# Tuning a nanobody against Perlucin-like

The target is Perlucin-like, from Branchiostoma: MQTVSAATCPDGYMKYREVCYKAFDTYKTFSESAEICRSDGGTLAMPRDAGINAFLYSLTTTLGSNDDFWFGLHDQRQEGKWTWMDDTALGTGNYTAWAADQPNSYKGEEDCALLHTGWYDYPCQEKEGFFCQVIP

The starting nanobody, numbered sequentially along its chain: DVQLVESGGGLVQPGGSLRLSCAASGDFFGFFAVGWYRQAPGKQRELVATIIGYSRPAYADSVKGRFTISRDNAKNTVYLQMNSLRPEDTAVYYCNAITHSFYGLLEDYWGQGTLVTVSS

Here is the predicted structure of the unmutated complex.
Amino acid sequence: MQTVSAATCPDGYMKYREVCYKAFDTYKTFSESAEICRSDGGTLAMPRDAGINAFLYSLTTTLGSNDDFWFGLHDQRQEGKWTWMDDTALGTGNYTAWAADQPNSYKGEEDCALLHTGWYDYPCQEKEGFFCQVIP
Amino acid sequence: DVQLVESGGGLVQPGGSLRLSCAASGDFFGFFAVGWYRQAPGKQRELVATIIGYSRPAYADSVKGRFTISRDNAKNTVYLQMNSLRPEDTAVYYCNAITHSFYGLLEDYWGQGTLVTVSS
């Protein structure tokens, strides 16, 4: 049976294009953030196109504590090789929203991506806000 | 420069309806996303409804089925039709627009807000 999903998002999540998203205005490292998203049944959000990226931004524009929010893109396994939380590579020609001169830490640092007004790379141990996504 | 001006707020009884309007001056067609946010006293501002690009609108679960966002590009106006209002909908409602800057960064513009009070 094919139904239009009436499935609700987890509490505090908002649905966009069949995926539930939530911005957390807390202070957590990348790995702590990922674990919280996993405990909600999801992952750090993966803004693979401009629509998702703008939607995530819209969730943060009113939050008062953080300007920076982790999302699920990192190069922790191999410097310079950016990988989504589902282990797929950020491929040539894929959507990106890197701010000017970003990413700028390719020189042997393990970095994680965050959204400010564009994408920035930051040390993964910094404490920031974060986005989760859950497929209902 | 872009200015957003909300109107249509007021006092309404539970179960009632209001239609909020957001008039834009400037180039409204350049905005990638338009939406409504609300802030109740002592709470953080929250996203209520948004239209991103040409996608179907997204709504907060608390308003889904009761609120409808729409836009009229000819009038440079965004609307929020609010039906079956509840006391918990009491808040200042803000219009917001998000665009990419010349350099590809996201920028947002805000109206001044319009107060909606739902009380018997």
């Amino acid at each position: 049976m094919q139904t239009v999903s009436a499935a609700t998002c987890p509490d505090g999540y908002m649905k966009y294009r069949e995926v539930c998203y939530k911005a957390f205005d807390t202070y957590k490292t990348f790995s702590e953030s990922a674990e919280i998203c996993r405990s909600d049944g999801g992952t750090l959000a993966m803004p693979r196109d401009a629509g998702i990226n703008a939607f995530l931004y819209s969730l943060t524009t009113t939050l008062g504590s953080n300007d920076d929010f982790w999302f699920g893109l990192h190069d922790q396994r191999q410097e310079g090789k950016w990988t989504w939380m589902d282990d797929t590579a950020l491929g040539t020609g894929n959507y990106t929203a890197w701010a000017a001169d970003q990413p700028n830490s390719y020189k042997g640092e393990e970095d994680c991506a965050l959204l400010h007004t564009g994408w920035y790379d930051y040390p993964c141990q910094e404490k920031e806000g974060f986005f989760c996504q859950v497929i209902p | 420069d872009v200015q957003l001006v909300e109107s249509g707020g007021g006092l309404v009884q539970p179960g009632g309806s209001l239609r909020l309007s957001c008039a834009a001056s400037g180039d409204f067609f350049g905005f990638f996303a338009v939406g409504w946010y609300r802030q109740a006293p002592g709470k953080q501002r929250e996203l209520v409804a948004t239209i991103i690009g040409y996608s179907r609108p997204a709504y907060a679960d608390s308003v889904k089925g009761r609120f409808t966002i729409s836009r009229d590009n000819a009038k440079n106006t965004v609307y929020l039709q609010m039906n079956s209002l509840r006391p918990e909908d009491t808040a200042v409602y803000y219009c917001n627009a998000i665009t990419h800057s010349f350099y590809g960064l996201l920028e947002d513009y805000w109206g001044q807000g319009t107060l909606v009070t739902v009380s018997s």

All structures and binding effects here are computed, not measured in experiments.

## Trial 1

The starting design has no reliably modelled placement, so its contacts are unknown. What does T50Y+I52V+L105I+D108S, spanning CDR2 and CDR3, do?

The predicted effect is negative, and the start is kept. The placement remains uncertain, so contacts cannot explain the result.

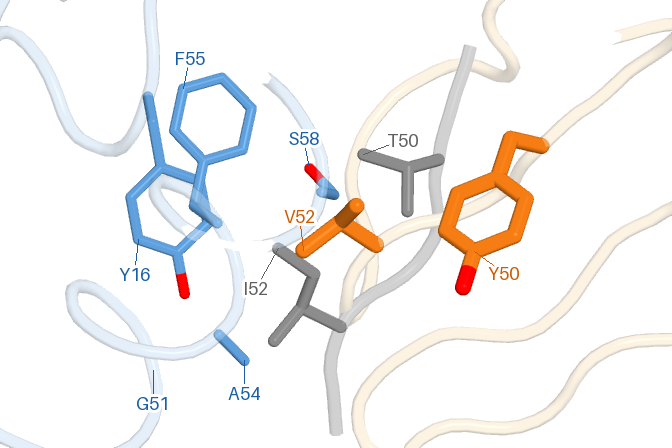
Binder swaps I52V and T50Y with target Y16, G51, A54, F55 and S58; old side chains are gray, new ones orange and target residues blue. Each close-up shows one of several predicted models, with close polar atoms joined by dashes; the description keeps to bonds found in a majority of the models.

## Trial 2

Still with no known contacts, how does the CDR3 set H100E+G104N+L105I fare?

It is predicted to improve binding greatly and becomes the best design so far. Binder N104 rests against target A97 and hydrogen-bonds to the W98 backbone, while binder I105 meets target A99 and T117. Binder E100 finds no lasting partner. CDR3 probably gains a foothold on these loops, though no single swap can be credited.

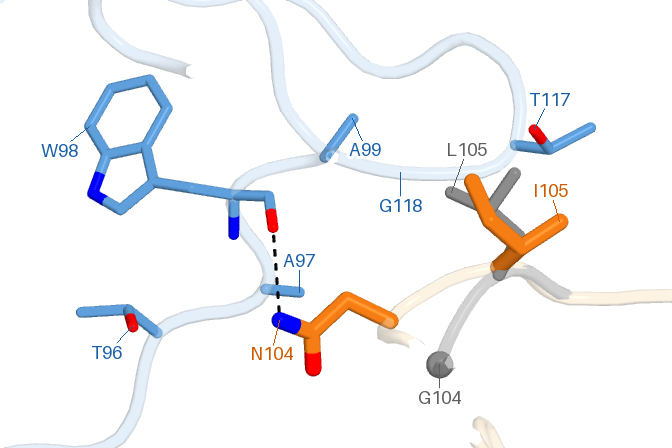
L105I and G104N beside target T96, A97, W98, A99, T117 and G118.

## Trial 3

Binder R56, in CDR2, only grazes target E18. What happens when R56D reverses its charge?

Predicted affinity is higher, and the swap is kept. D56 forms a salt bridge with target R17 and both touches and hydrogen-bonds to Y16. Binder A58 also settles against target Y16 and F55. An acid likely suits R17, which would repel an arginine.

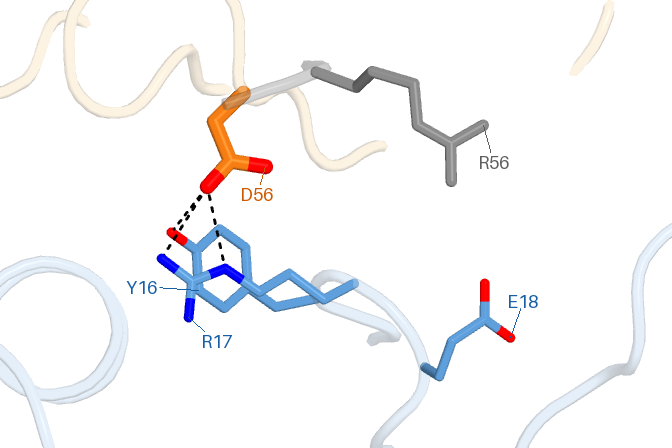
R56D with target Y16, R17 and E18.

## Trial 4

Binder F32, in CDR1, touches target A50, G51 and A54. Binder I105 meets target A99 and T117, and binder D108 lies against target Y57 and hydrogen-bonds to it. What follows from F32Y+I105L+D108I?

The set is computed to be unfavorable and is dropped. Y32 loses target G51, L105 loses T117, and I108 trades Y57 for T61. Isoleucine cannot supply the side-chain hydrogen bond, but any of these losses could matter.

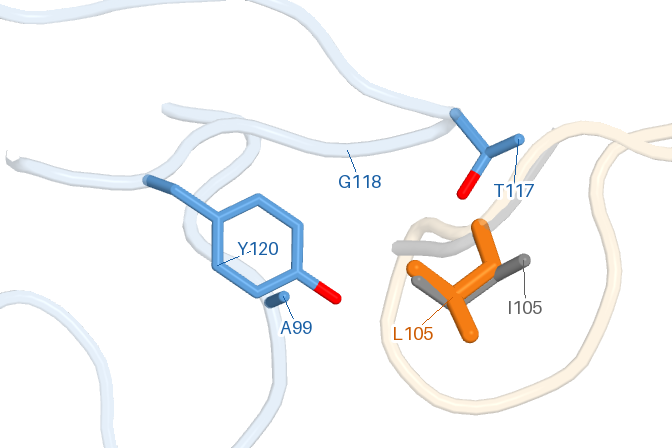
I105L near target A99, T117, G118 and Y120.

## Trial 5

Binder N104 touches target A97 and hydrogen-bonds to the W98 backbone. Does N104K make a difference?

Predicted affinity is about the same, so N104 stays. The lysine bonds to the backbone of target T96 instead, suggesting that this loop offers more than one foothold to a polar side chain.

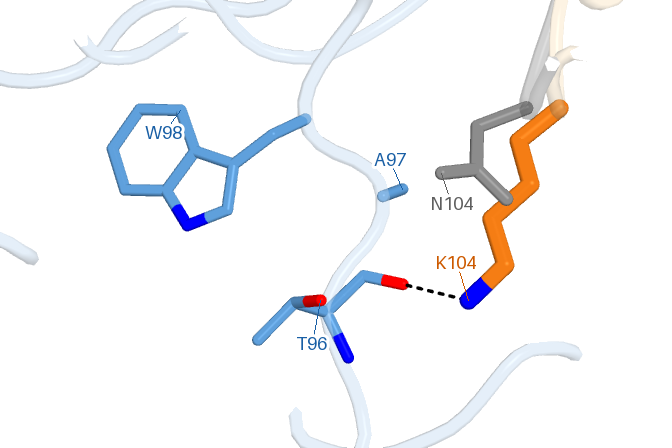
N104K beside target T96, A97 and W98.

## Trial 6

The ring of binder F32 lies against target A50, G51 and A54. How does the smaller side chain of F32L compare?

It is superior by the score and is carried forward. L32 merely brushes target A54, while binder L106 gains contact with target T117. Less bulk here may let CDR3 seat better.

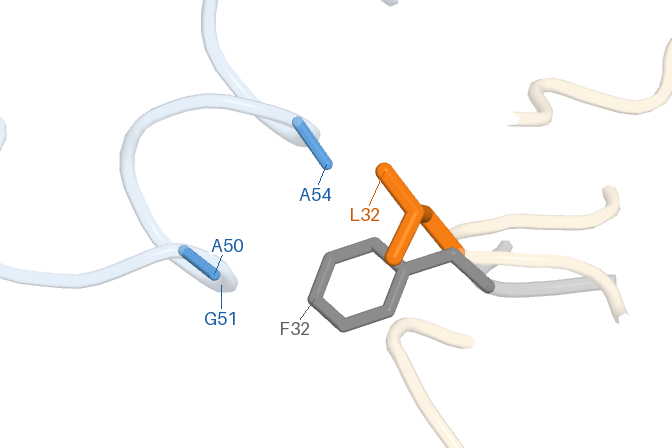
F32L with target A50, G51 and A54.

## Trial 7

Binder L106, in CDR3, nestles against target Y57 and T117, and shares a backbone-to-backbone hydrogen bond with T117. What does L106E do?

It is predicted to impair binding severely and is discarded. E106 holds no stable contact, and binder Y103 leaves target A100, although binder I52 gains target A54. A charged group is probably a poor substitute for leucine's nonpolar fit against the tyrosine.

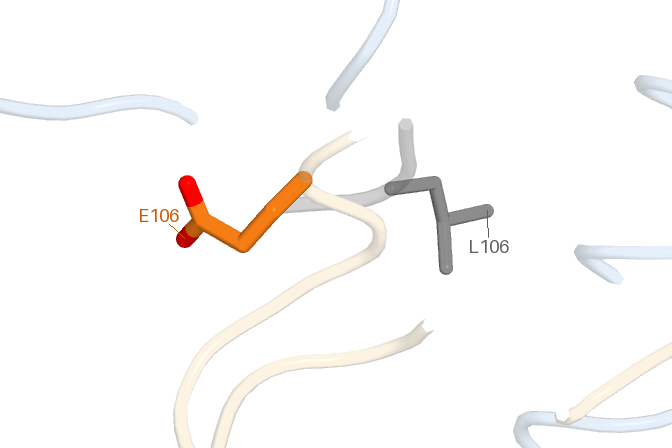
L106E, with the old binder laid onto the new pose and no target residue near enough to draw.

## Trial 8

Binder D56 engages target Y16 and R17, binder L106 holds target Y57 and T117, and binder D108 bonds to Y57. What comes of D56T+L106S+D108S?

The predicted effect is strongly negative, so all three are dropped. T56 still touches target Y16 but loses the hydrogen bond and salt bridge. S106 retains Y57 and the backbone bond but no longer nestles against T117, and S108 only skims Y57 and T61. Weakening several anchors together likely explains the fall.

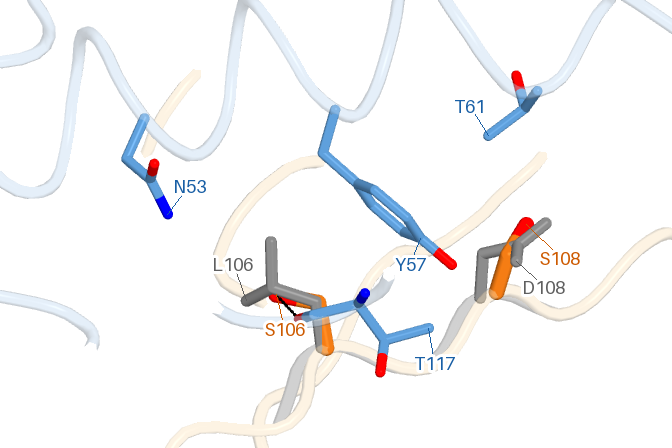
L106S and D108S near target N53, Y57, T61 and T117.

## Trial 9

Binder T50, I52 and A58 all touch target F55. The last two also reach Y16, and binder I52 meets G51. With binder L106 on target Y57 and T117, how does T50Y+I52E+A58R+L106I fare?

It is far inferior by the score and is not kept. The model can no longer place the binder reliably. Bulk and charge may disrupt the nonpolar fit around target F55, but there are no contacts to confirm this.

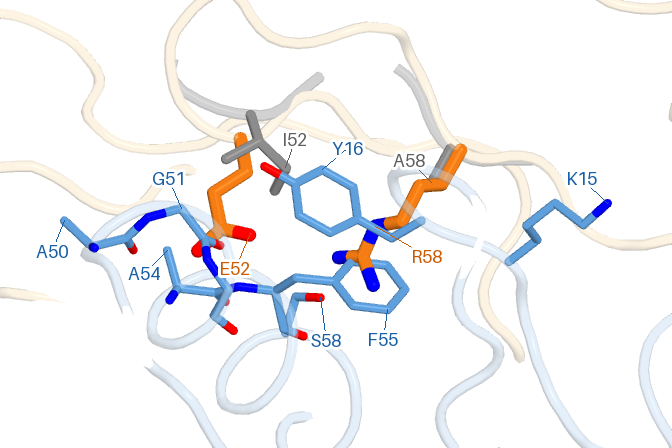
Binder swaps I52E and A58R, laid onto the earlier pose, near target K15, Y16, G51, A54, F55 and S58.

## Trial 10

Binder L32 brushes target A54, binder D56 engages target Y16 and R17, binder A58 touches target Y16 and F55, and binder I98 rests on target Y57 and S58. What is the effect of L32F+D56A+A58Y+I98V?

Predicted affinity is much lower, and the set is dropped. No dependable placement emerges, leaving the cause open. Alanine cannot form the salt bridge, and tyrosine may crowd position 58.

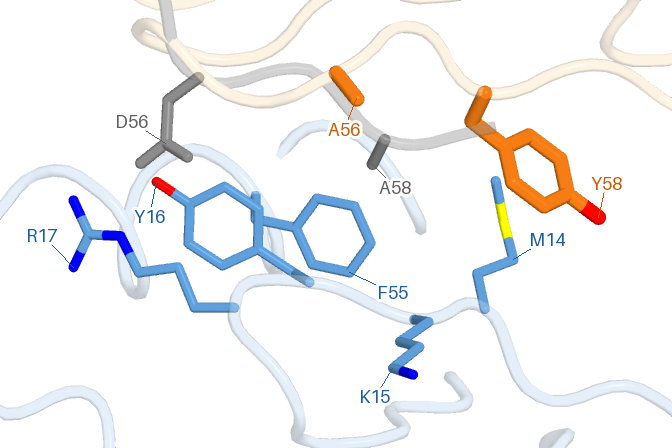
A58Y and D56A with target M14, K15, Y16, R17 and F55.

## Trial 11

Binder A33 grazes target A54, binder T50 touches target F55, and binder I52 lies against target Y16, G51 and F55. What does A33V+T50N+I52E bring?

It is computed to be highly unfavorable and is discarded. V33 rests on target A54, and N50 keeps F55 while bonding to S58. E52 leaves G51 and F55 and takes over the Y16 contacts and R17 salt bridge, which binder D56 loses. The two acids appear to compete for the same partners, at the cost of nonpolar contact.

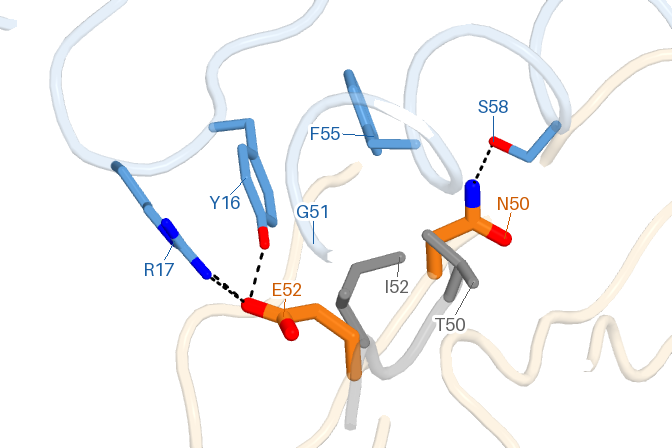
I52E and T50N with target Y16, R17, G51, F55 and S58.

## Trial 12

Binder A33 and Y59 lightly touch target A54 and M14, respectively. Binder T50 meets target F55, and binder L106 holds target Y57 and T117. How does A33I+T50W+Y59F+L106Q compare?

The set is predicted to impair binding sharply and is dropped. Its placement is too uncertain to read contacts from. A bulky residue at 50 and a polar one at 106 are both plausible causes.

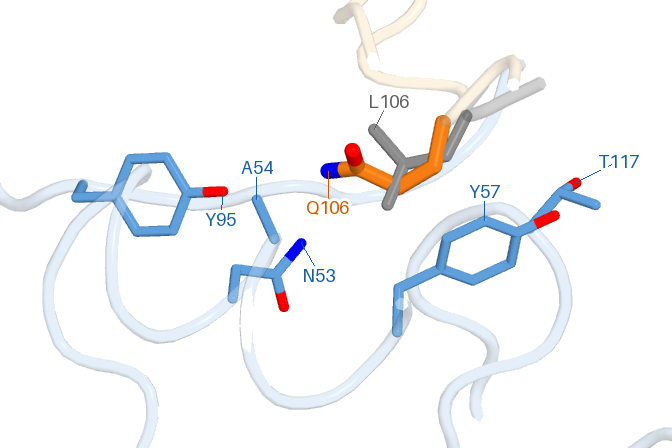
L106Q near target N53, A54, Y57, Y95 and T117.

## Trial 13

Binder L32 and N96 skim target A54 and T61, respectively, while binder D108 bonds to target Y57. What happens with L32K+N96Q+D108E?

The predicted effect is roughly neutral, and the best design so far stands. K32 still only skims target A54, which binder I52 now touches. Q96 hydrogen-bonds to target T61, and E108 moves from Y57 to T61. Gains and losses may cancel.

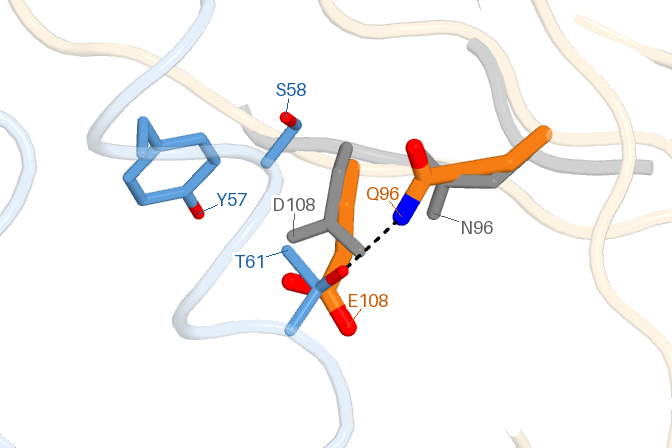
D108E and N96Q with target Y57, S58 and T61.

## Trial 14

Binder F29 has no lasting contact, and binder L32 brushes target A54. Binder I52 touches target Y16, G51 and F55, and binder L106 holds target Y57 and T117. What does F29S+L32F+I52V+L106F do?

Predicted affinity is far lower, so none is kept. S29 stays free, F32 rests on target A54, and V52 keeps the same partners. F106 retains leucine's contacts and adds target N53, A54 and L115. These contacts do not explain the loss, although two rings near A54 might crowd the interface.

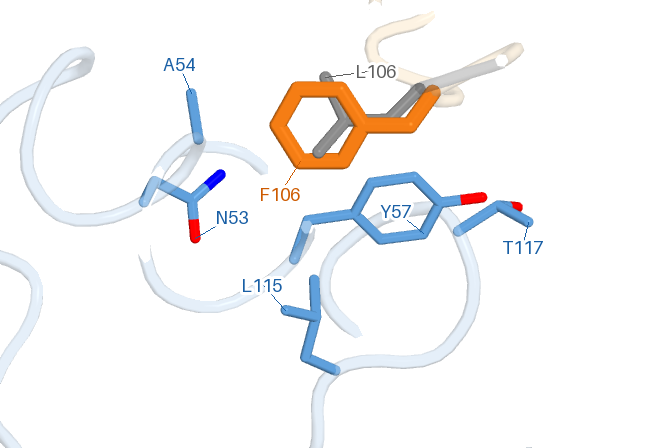
L106F among target N53, A54, Y57, L115 and T117.

## Trial 15

Binder I52 lies against target Y16, G51 and F55, binder Y103 touches target A100, and binder P57 and T99 have no stable partners. How does I52V+P57I+T99V+Y103R fare?

The set is computed to be favorable and is carried forward. V52 keeps the same partners, while I57, V99 and R103 make no lasting contact. Binder L106 no longer nestles against target T117 but keeps their backbone bond. The contacts do not account for the gain, which might come from altered loop shape.

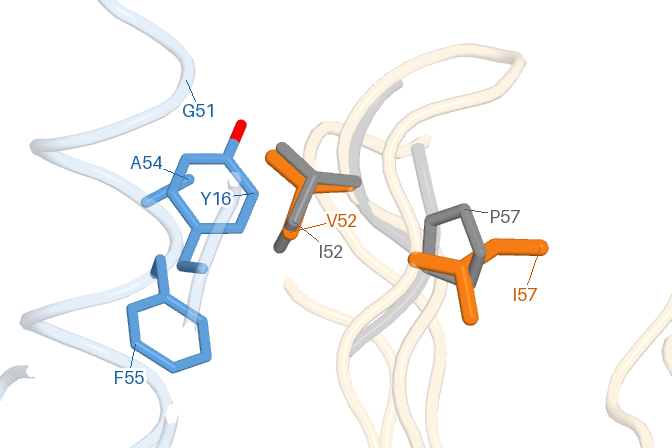
I52V with target Y16, G51, A54 and F55.

## The final design

The best design overall comes from trial 15: DVQLVESGGGLVQPGGSLRLSCAASGDFFGFLAVGWYRQAPGKQRELVATIVGYSDIAYADSVKGRFTISRDNAKNTVYLQMNSLRPEDTAVYYCNAIVESFRNILEDYWGQGTLVTVSS

It carries F32L+I52V+R56D+P57I+T99V+H100E+Y103R+G104N+L105I. It is far superior to the start by the score, and its interface is modelled with confidence.

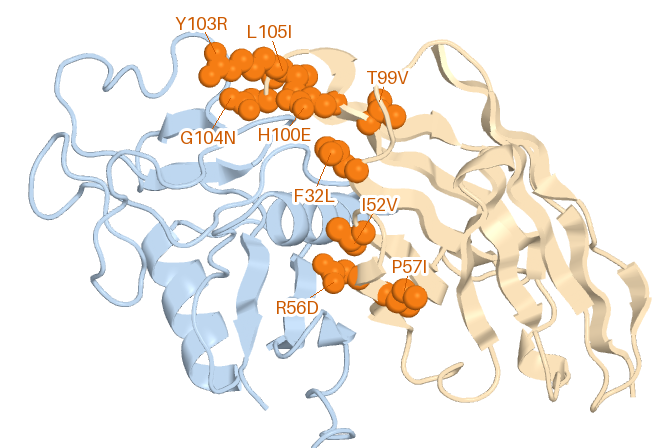
The final complex, with the target pale blue, the binder pale orange and side chains that differ from the start as orange spheres.

## What this target wants

In CDR2, the predictions favor an acid at binder position 56, facing target Y16 and R17. They also favor compact, uncharged side chains around target F55, as in binder T50, V52 and A58.

In CDR3, they favor leucine at 106, lying against target Y57 and bonded through its backbone to T117. Binder I98 and D108 also engage Y57, and binder I105 covers target A99 and T117. Position 104 accepts asparagine or lysine, each reaching the target's loop backbone. From the framework, binder Y37, R45 and W110 meet target S58, T61 and T62 between them, and binder L47 touches target M14.

The clearest things to avoid are glutamate at binder position 106, arginine at 56 and phenylalanine rather than leucine at 32. Other replacements at 106, large rings at 50, bulk at 58 and an acid at 52 also accompany lower predicted affinity, though only in combination with other swaps.